# Changes to an antibody Fv against ribosomal protein bL21

Target, large ribosomal subunit protein bL21 from the Microgenomates group: MVTFAVVKTGGQQFLVKENDVITVSKLEKKEKEKIELETLAIFDDEGKSIEIGTPYLTKKVSVEIIAQGKGLKIRVARFKAKSRYRKVTGFRPQLTSLKILKI

Starting Fv: VH: QVQLQQSGAELVRPGTSVKVSCKASGYDFEKSFIQWIKQRPGQGLEWIGVILPGIGFTDYNANFKGKATLTADKSSSIVYMQLSSLTSDDSAVYFCARRPQSDKHSGDYWGQGTTLTVSS VL: DVVMTQTPLSLPVSLGDQASISCSSSQSLLSSSGYTRLHWYLQKPGQSPKLLIYKASNRASGVPDRFSGSGSGTYFTLKISRVEAEDLGVYFCSQDVLFNTTFGGGTKLEIK

Backbone model:
């Protein structure tokens, strides 16, 4: 049985499972540091169990900082997808990569 | 009994917005995913997106980002889908449906559909 | 996105014939919990789709045993052993292994 969670960080919600990697706005944390994210829901992929926060659960999902990416270029098109117009620029947002630990 | 009851047919002009409702009963509304599906006449089924009403989590097909917005009113057990900037391509039948969740038998229930006609 | 390819698009039959509809996927439909998340629906004119088969081979409640589903990995088959008039309509396969759902293009089962 695989457990999923909806977590919130940097004003965004993410649907995650163990070993997922998510990229978020920079966190002031060291690589390999473990932190906990605000968690809104935890459920299995068959819907047999689900926990819903009001708005947050007391249980929090643990993650590991695996990169502090400040030199990574990203496609700005993600932020403009609804216009279908694309302008790709060299942009260096301050980002942190998080690995989802066992939920 | 699980039921999904959708609002009635809509006839609207291009460039306007419309809000379609889906009232749920017979199950734990907050803990079940509700999805929306578009079907144009004589065509297949196209997934629009999904909502988890208990926390307001949403996820959308890329083709519907900026077109569709899903919301839920937990007190009334209603999910809404708002479609914006309507064009004739938005003319279709729209279904709400529970995402299949259980291995006992499907809890996959569909609303009766809401016909949207966008005409000038 | 997982692409679902359904064949044939139209399947003319006589009542009492066996019918077979195929569905293939661009990637495995095996969920992380070990279930194949491939489902079959029948949509009759003017109605919403109704579930026939879930998780590749399980008949939904009230579905006659003349319907059977099989397959694994990326290739799946729906069979109807003896077609009845109530079986006419459009059949869709779908997957929801990833959270988003995708559908096959449909197969219209119709009288010759």
């Amino acid at each position: 049985m695989v457990t999923f969670a909806v977590v919130k960080t940097g004003g965004q919600q993410f649907l995650v499972k163990e070993n997922d990697v998510i990229t978020v706005s920079k966190l002031e944390k060291k690589e390999k540091e473990k932190i906990e994210l605000e968690t809104l829901a935890i459920f299995d992929d068959e819907g047999k169990s689900i926990e819903i926060g009001t708005p947050y659960l007391t249980k929090k999902v643990s993650v590991e900082i695996i990169a502090q990416g400040k030199g990574l270029k990203i496609r700005v098109a993600r932020f403009k997808a609804k216009s279908r117009y694309r302008k790709v620029t060299g942009f260096r947002p301050q980002l942190t990569s998080l690995k989802i630990l066992k939920i | 009994q699980v039921q999904l009851q959708q609002s009635g047919a809509e006839l609207v002009r291009p460039g306007t917005s419309v809000k379609v409702s889906c009232k749920a009963s017979g199950y734990d509304f907050e803990k079940s995913f509700i999805q929306w599906i578009k079907q144009r006449p004589g065509q297949g089924l196209e997934w629009i997106g999904v909502i988890l009403p208990g926390i307001g989590f949403t996820d959308y097909n890329a083709n519907f980002k900026g077109k569709a917005t899903l919301t839920a009113d937990k007190s009334s057990s209603i999910v809404y889908m708002q479609l914006s900037s309507l064009t004739s391509d938005d003319s279709a039948v729209y279904f709400c449906a529970r995402r299949p969740q259980s291995d006992k038998h499907s809890g996959d229930y569909w609303g009766q559909g809401t016909t949207l006609t966008v005409s000038s | 996105d997982v692409v679902m390819t359904q064949t044939p698009l139209s399947l003319p039959v006589s009542l009492g014939d066996q019918a077979s509809i195929s569905c293939s996927s661009s990637q495995s439909l095996l969920s992380s919990s070990g279930y194949t998340r491939l489902h079959w629906y029948l949509q009759k004119p003017g109605q919403s789709p109704k579930l026939l088969i879930y998780k590749a081979s399980n008949r939904a409640s009230g579905v006659p045993d003349r319907f059977s589903g099989s397959g694994s990995g990326t290739y799946f088959t729906l069979k109807i052993s003896r077609v009845e008039a109530e079986d006419l309509g459009v059949y869709f396969c779908s997957q929801d292994v990833l959270f988003n759902t995708t559908f096959g293009g449909g197969t219209k089962l119709e009288i010759k």

All structures and effects came from a prediction model, not from measurement. Numbering is sequential along each chain; antibody residues are marked heavy or light, and unmarked residues are the target's.

The site combined largely hydrophobic strands, including V6, L15, L40, F43, I50 and I52, with an acidic loop carrying D44, D45 and E46. The heavy chain mostly covered the strands, while light CDR1 faced the loop and the target's N-terminus. The starting Fv was the first parent sequence.

## Trial 1

The changes were heavy L52A, heavy F57M and light R37S. The leucine had touched I50 and I52, the phenylalanine V6, Q13 and L15, and the arginine had salt-bridged E46. The consequence was greatly weakened predicted binding. No reliable pose emerged, perhaps because hydrophobic and electrostatic support were reduced together.

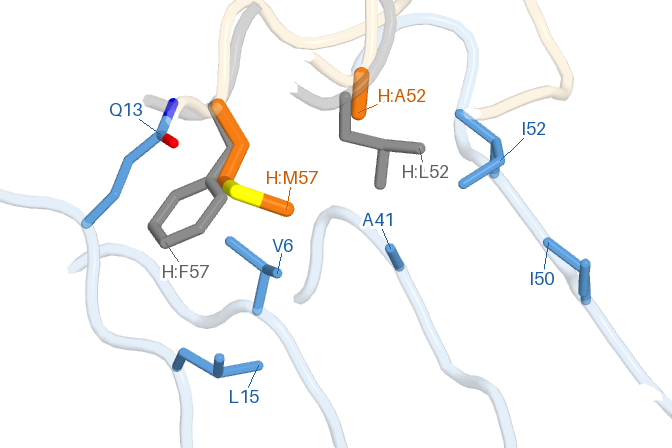
Heavy F57M and L52A, old side chains gray and new orange, with target V6, L15, I50 and I52 in blue. Here and below, any dashes link polar atoms that lie close in one sampled model; only those that persist from model to model count as bonds in the text.

## Trial 2

Heavy K31N replaced a lysine lying against I50 and I52, and heavy R99Q an arginine grazing D45. The computed change in binding was a decrease. The asparagine kept both contacts, but the glutamine held none steadily. Removing positive charge near an acidic loop may have mattered.

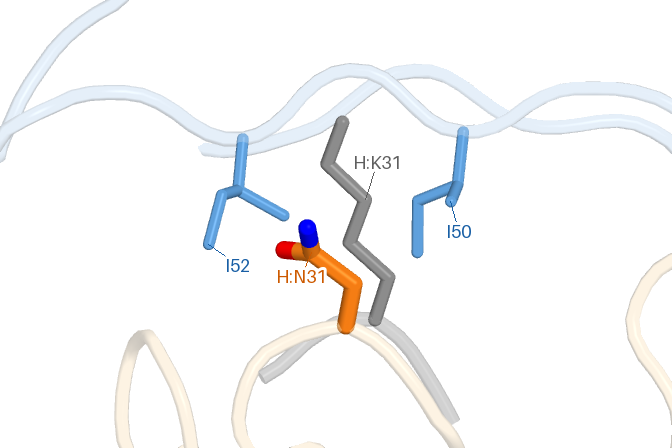
Heavy K31N beside target I50 and I52.

## Trial 3

Heavy F57Q and light Y35E replaced two rings, one over V6, Q13 and L15, the other against E46. The variant gave a large loss of predicted affinity. The glutamine hydrogen-bonded to Q13 but left L15; the glutamate salt-bridged K48 but sat near E46. Repulsion and reduced packing probably outweighed the new bonds.

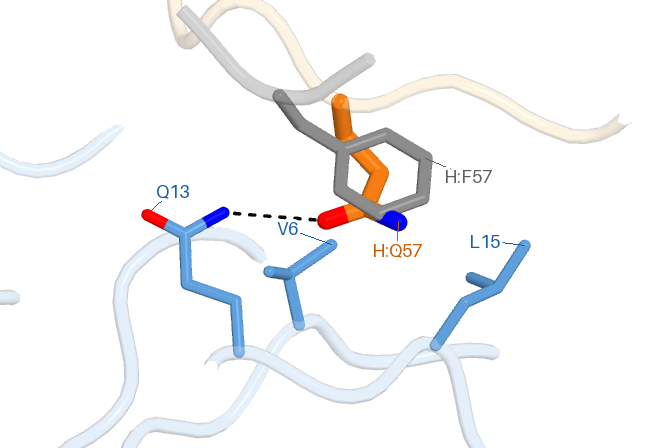
Heavy F57Q with target V6, Q13 and L15.

## Trial 4

Heavy F33S replaced a ring resting on F43, and light S31D a serine skimming D45 and E46. The variant showed much poorer predicted binding. Its pose was uncertain, though a missing aromatic contact and an acid beside acids were plausible causes.

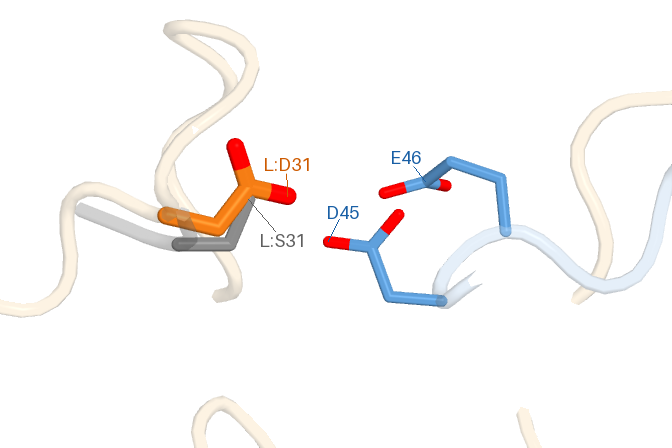
Light S31D near target D45 and E46, with the variant superimposed on the earlier pose.

## Trial 5

Heavy I55V shortened a side chain touching V6, L40 and I52, and light S32G removed one touching V2. What they did, basically, was leave predicted binding as it was. The valine retained L40 and I52, apparently enough, while the glycine only brushed V2 and D45. Neither change was kept.

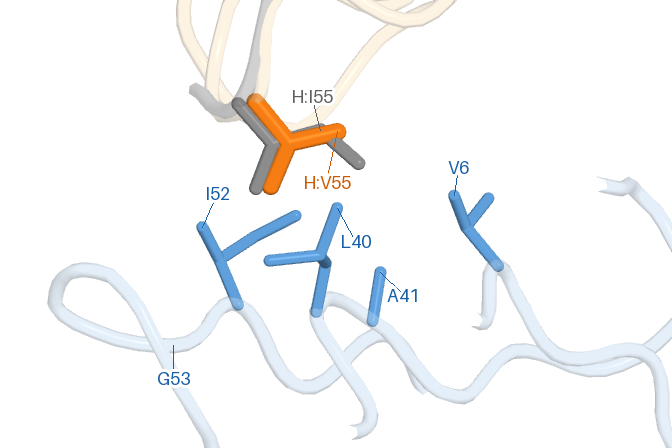
Heavy I55V with target V6, L40 and I52.

## Trial 6

Heavy I55F and light S32R enlarged the same two residues. When they were introduced into the parent sequence, modelled binding weakened. The arginine still met V2. The phenylalanine reached A41 but left I52, as did heavy K31 and L52, suggesting that the ring displaced its neighbours.

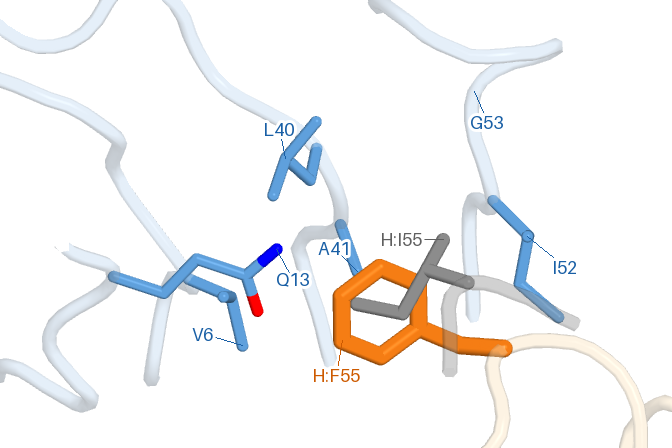
Heavy I55F among target V6, L40, A41 and I52.

## Trial 7

Heavy F33Y, L52G and F57A altered residues covering the strands, including F43, I52 and L15. The consequence was far weaker predicted binding. The model found no dependable placement; stripping two large hydrophobic side chains could explain this, leaving the tyrosine's effect unknown.

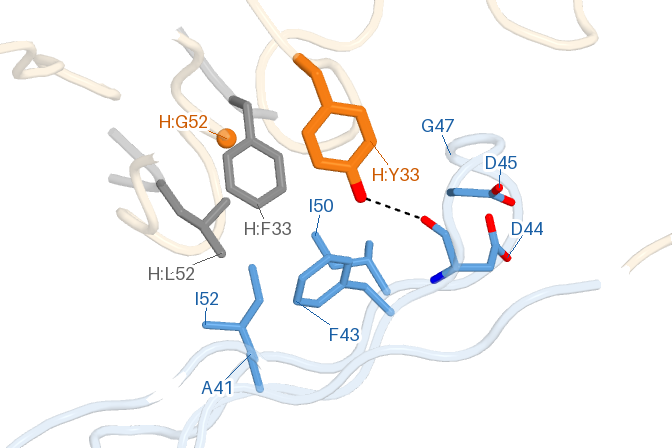
Heavy F33Y and L52G with target F43, I50 and I52.

## Trial 8

Heavy D103Q replaced an aspartate grazing K48, and heavy K104D a lysine without a stable contact. The computed change in binding was an increase, and both entered the parent sequence. Neither gained contacts, but heavy R99 and light R37 now hydrogen-bonded to the D45 backbone. The benefit may have been indirect, through the shape of heavy CDR3.

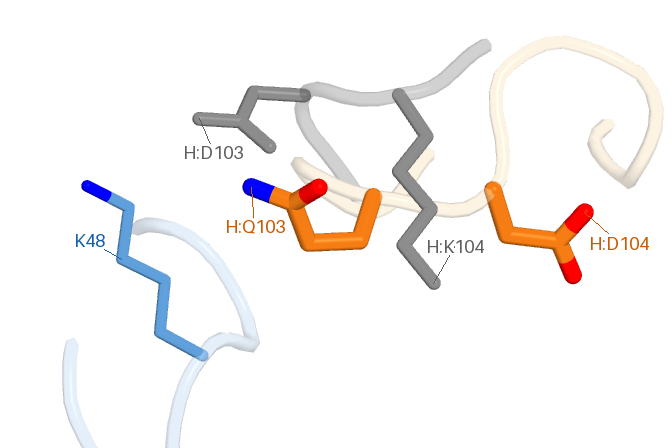
Heavy D103Q and K104D near target K48, with the old binder superimposed on the new pose.

## Trial 9

The changes were heavy L52R, heavy S102Y and light L98S. The leucines had respectively covered I50 and I52 and brushed F4; the serine had shared a backbone hydrogen bond with E46. Predicted affinity fell sharply. No trustworthy pose resulted, possibly because of charge on the hydrophobic strands or crowding at the loop.

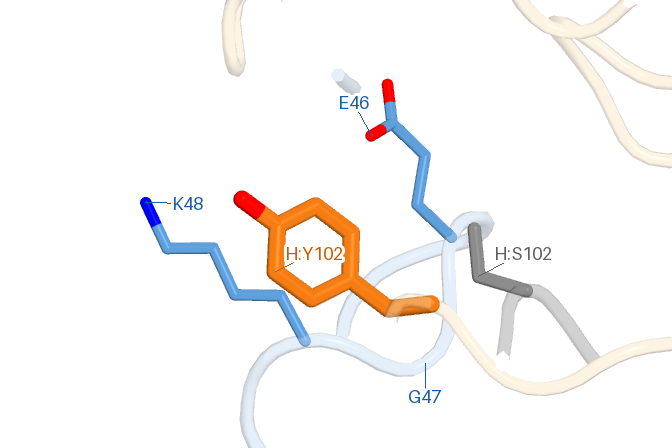
Heavy S102Y beside target E46, G47 and K48.

## Trial 10

Light S33Y replaced a serine hydrogen-bonded to D45 and E46, and light Y35H a tyrosine contacting E46 and K48. The variant showed essentially unchanged predicted binding and was not kept. The new tyrosine spanned M1, D44, E46 and K48, and the histidine hydrogen-bonded to E46. Lost bonds, including that from light R37 to D45, may have offset these gains.

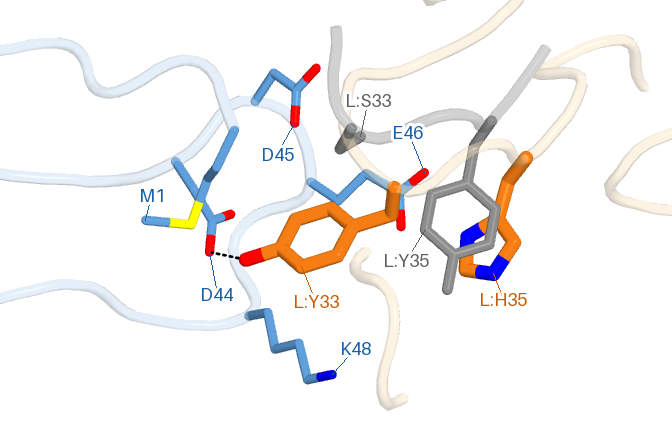
Light S33Y and Y35H with target M1, D44, E46 and K48.

## Trial 11

Heavy I55V and light S33Y were combined with heavy T58A. The isoleucine had touched V6, L40 and I52, the serine D45 and E46, and the threonine nothing consistently. What they did was boost predicted binding, and all three joined the parent sequence.

The tyrosine again spread across M1 and the loop, hydrogen-bonding to D44, while heavy L52 traded I50 for F43 and heavy F57 gained F14. Broader packing probably helped, but no single change could be credited.

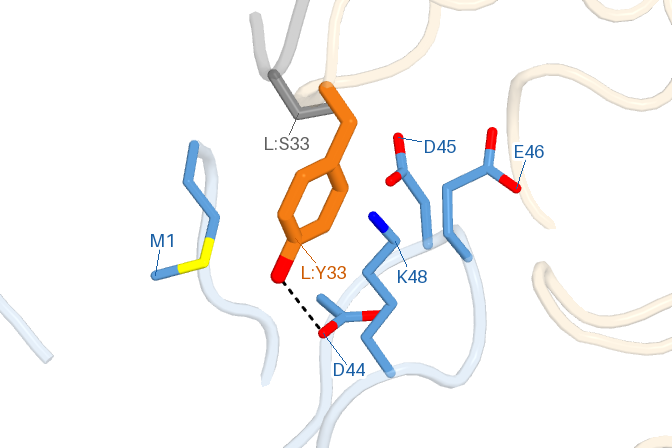
Light S33Y against target M1, D44, E46 and K48.

## Trial 12

Heavy Q103D and light L30I altered residues without lasting contacts, and light Y35H one resting on E46. When they entered the sequence, modelled binding stayed about level, and none was retained. The aspartate grazed K48 and the histidine hydrogen-bonded to E46, again appearing an adequate substitute for tyrosine.

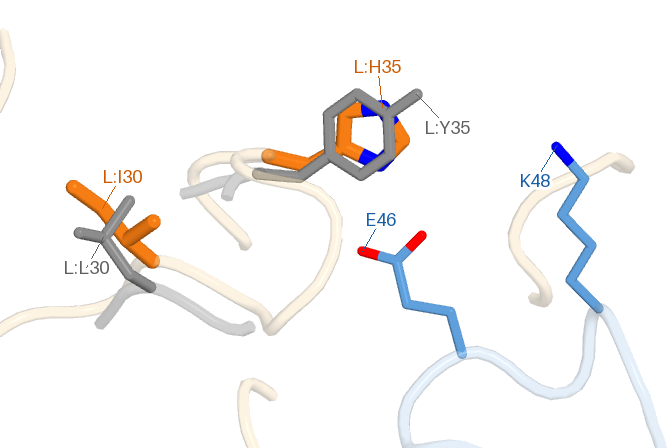
Light Y35H and L30I with target E46 and K48.

## Trial 13

The changes were heavy F33M, heavy G54S and light S32A. The phenylalanine had covered F43, the glycine had skimmed I52, and the serine had hydrogen-bonded to V2 and D45. The consequence was much weaker predicted binding. The methionine kept F43, but the alanine lost the hydrogen bonds. The new serine met I52 as heavy K31 and V55 left it, so crowding may also have contributed.

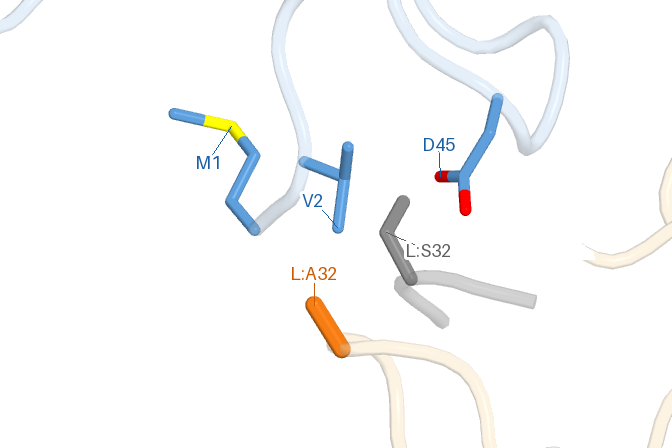
Light S32A beside target M1, V2 and D45.

## Trial 14

Light Y33A, Y35V and F99L removed three rings: two on the acidic loop, one touching F4, L15, F43 and D45. Computed binding decreased steeply. The valine kept E46, but the alanine lost D44 and K48, and the leucine F4 and D45. The smaller residues probably covered too little surface.

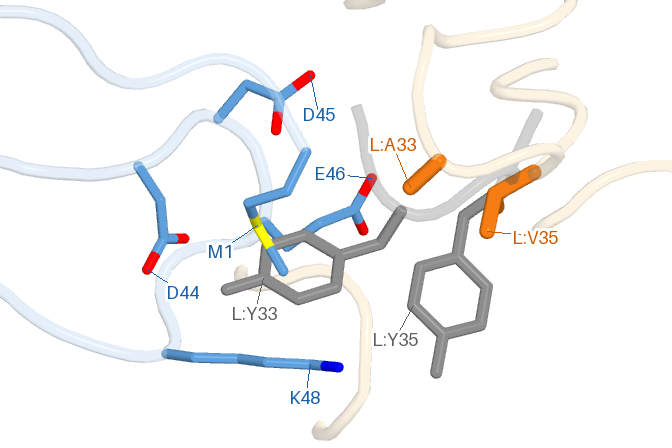
Light Y33A and Y35V with target M1, D44, E46 and K48.

## Trial 15

Heavy F57A removed the ring over V6, Q13, F14 and L15; heavy H105Y replaced a histidine with no regular partner. The variant lost predicted affinity. The alanine reached only V6 and the tyrosine scarcely met E46. Light F99 also left L15, suggesting that uncovering the strands was the cost.

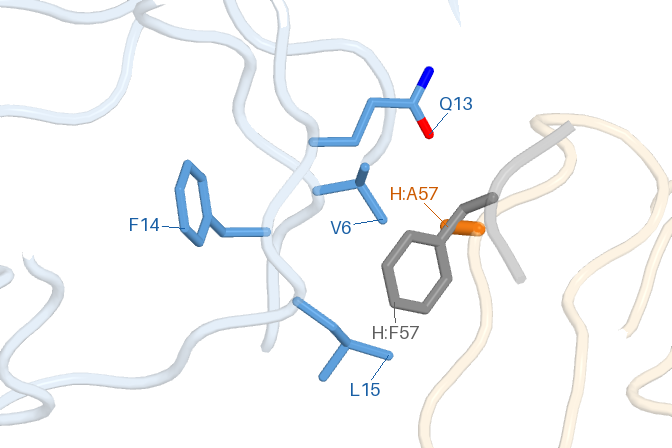
Heavy F57A with target V6, Q13, F14 and L15.

## Trial 16

Heavy K31Y and L52M altered two residues against I52, and light Y35D the tyrosine on E46. The variant showed far poorer predicted binding. Both heavy positions kept their partners, whereas the aspartate put negative charge beside E46. As in trial 3, repulsion was a likely contributor.

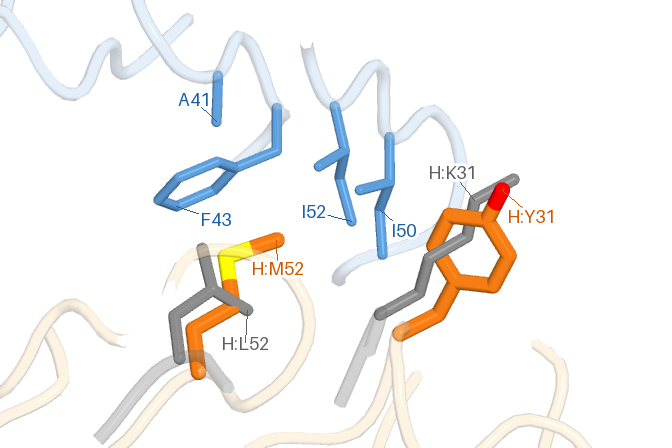
Heavy L52M and K31Y near target F43, I50 and I52.

## Trial 17

Heavy Q101R replaced a glutamine against G47, while light S32M and Y33R replaced residues bridging M1 and the acidic loop. Their net effect was to reduce predicted binding. The methionine held no steady contact, light R33 kept only M1, and heavy R101 merely brushed the loop. Added positive charge apparently could not replace a close fit.

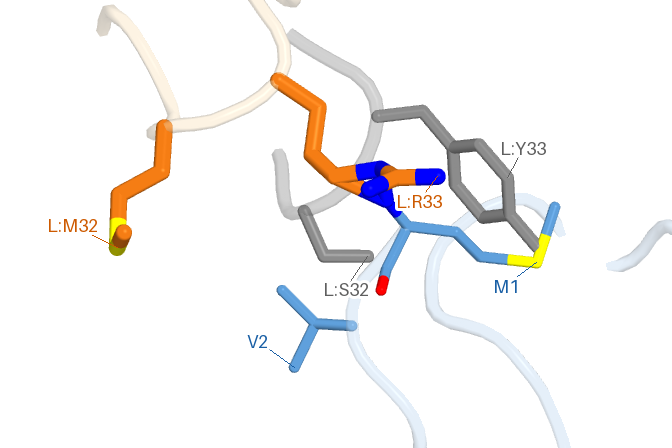
Light Y33R and S32M near target M1 and V2, with the old binder superimposed on the new pose.

## Trial 18

Light Y33L and Y35W exchanged both tyrosines on the acidic loop. When they were introduced into the parent sequence, modelled binding weakened. The leucine retained only E46, which the tryptophan hardly reached, suggesting that hydrophobic bulk alone did not suit this polar surface.

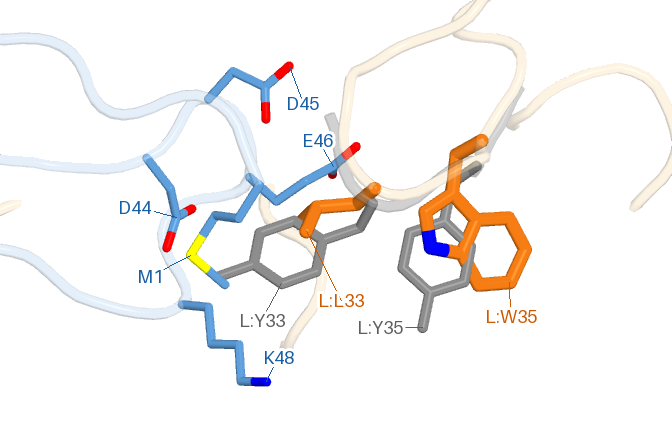
Light Y33L and Y35W with target M1, D44, E46 and K48.

## The resulting design

The best design came from trial 11 and carried heavy I55V, T58A, D103Q and K104D with light S33Y. Its predicted binding was far better than the starting Fv's, and its interface was modelled confidently.

Final sequence: VH: QVQLQQSGAELVRPGTSVKVSCKASGYDFEKSFIQWIKQRPGQGLEWIGVILPGVGFADYNANFKGKATLTADKSSSIVYMQLSSLTSDDSAVYFCARRPQSQDHSGDYWGQGTTLTVSS VL: DVVMTQTPLSLPVSLGDQASISCSSSQSLLSSYGYTRLHWYLQKPGQSPKLLIYKASNRASGVPDRFSGSGSGTYFTLKISRVEAEDLGVYFCSQDVLFNTTFGGGTKLEIK

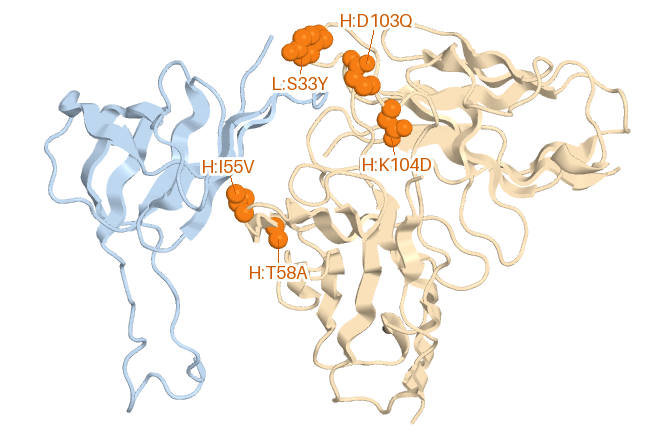
The final complex, target pale blue and binder pale orange, with side chains differing from the start as orange spheres.

## What the target wants

On the strands, the predictions favored hydrophobic cover: phenylalanine at heavy 33, heavy 57 and light 99, leucine at heavy 52, and compact valine or isoleucine at heavy 55.

At the acidic loop and N-terminus, they favored closely fitting polar residues: serine at light 31, light 32 and heavy 102, tyrosine at light 33, and tyrosine or histidine at light 35. Light R37 and K55 paired with E46, and heavy R99 held the D45 backbone.

Because changes always came in groups, these preferences remain inferences. The predictions disfavored acidic residues at light 31 or 35 beside E46, smaller replacements for the interface rings, and extra bulk at heavy 54 or 55.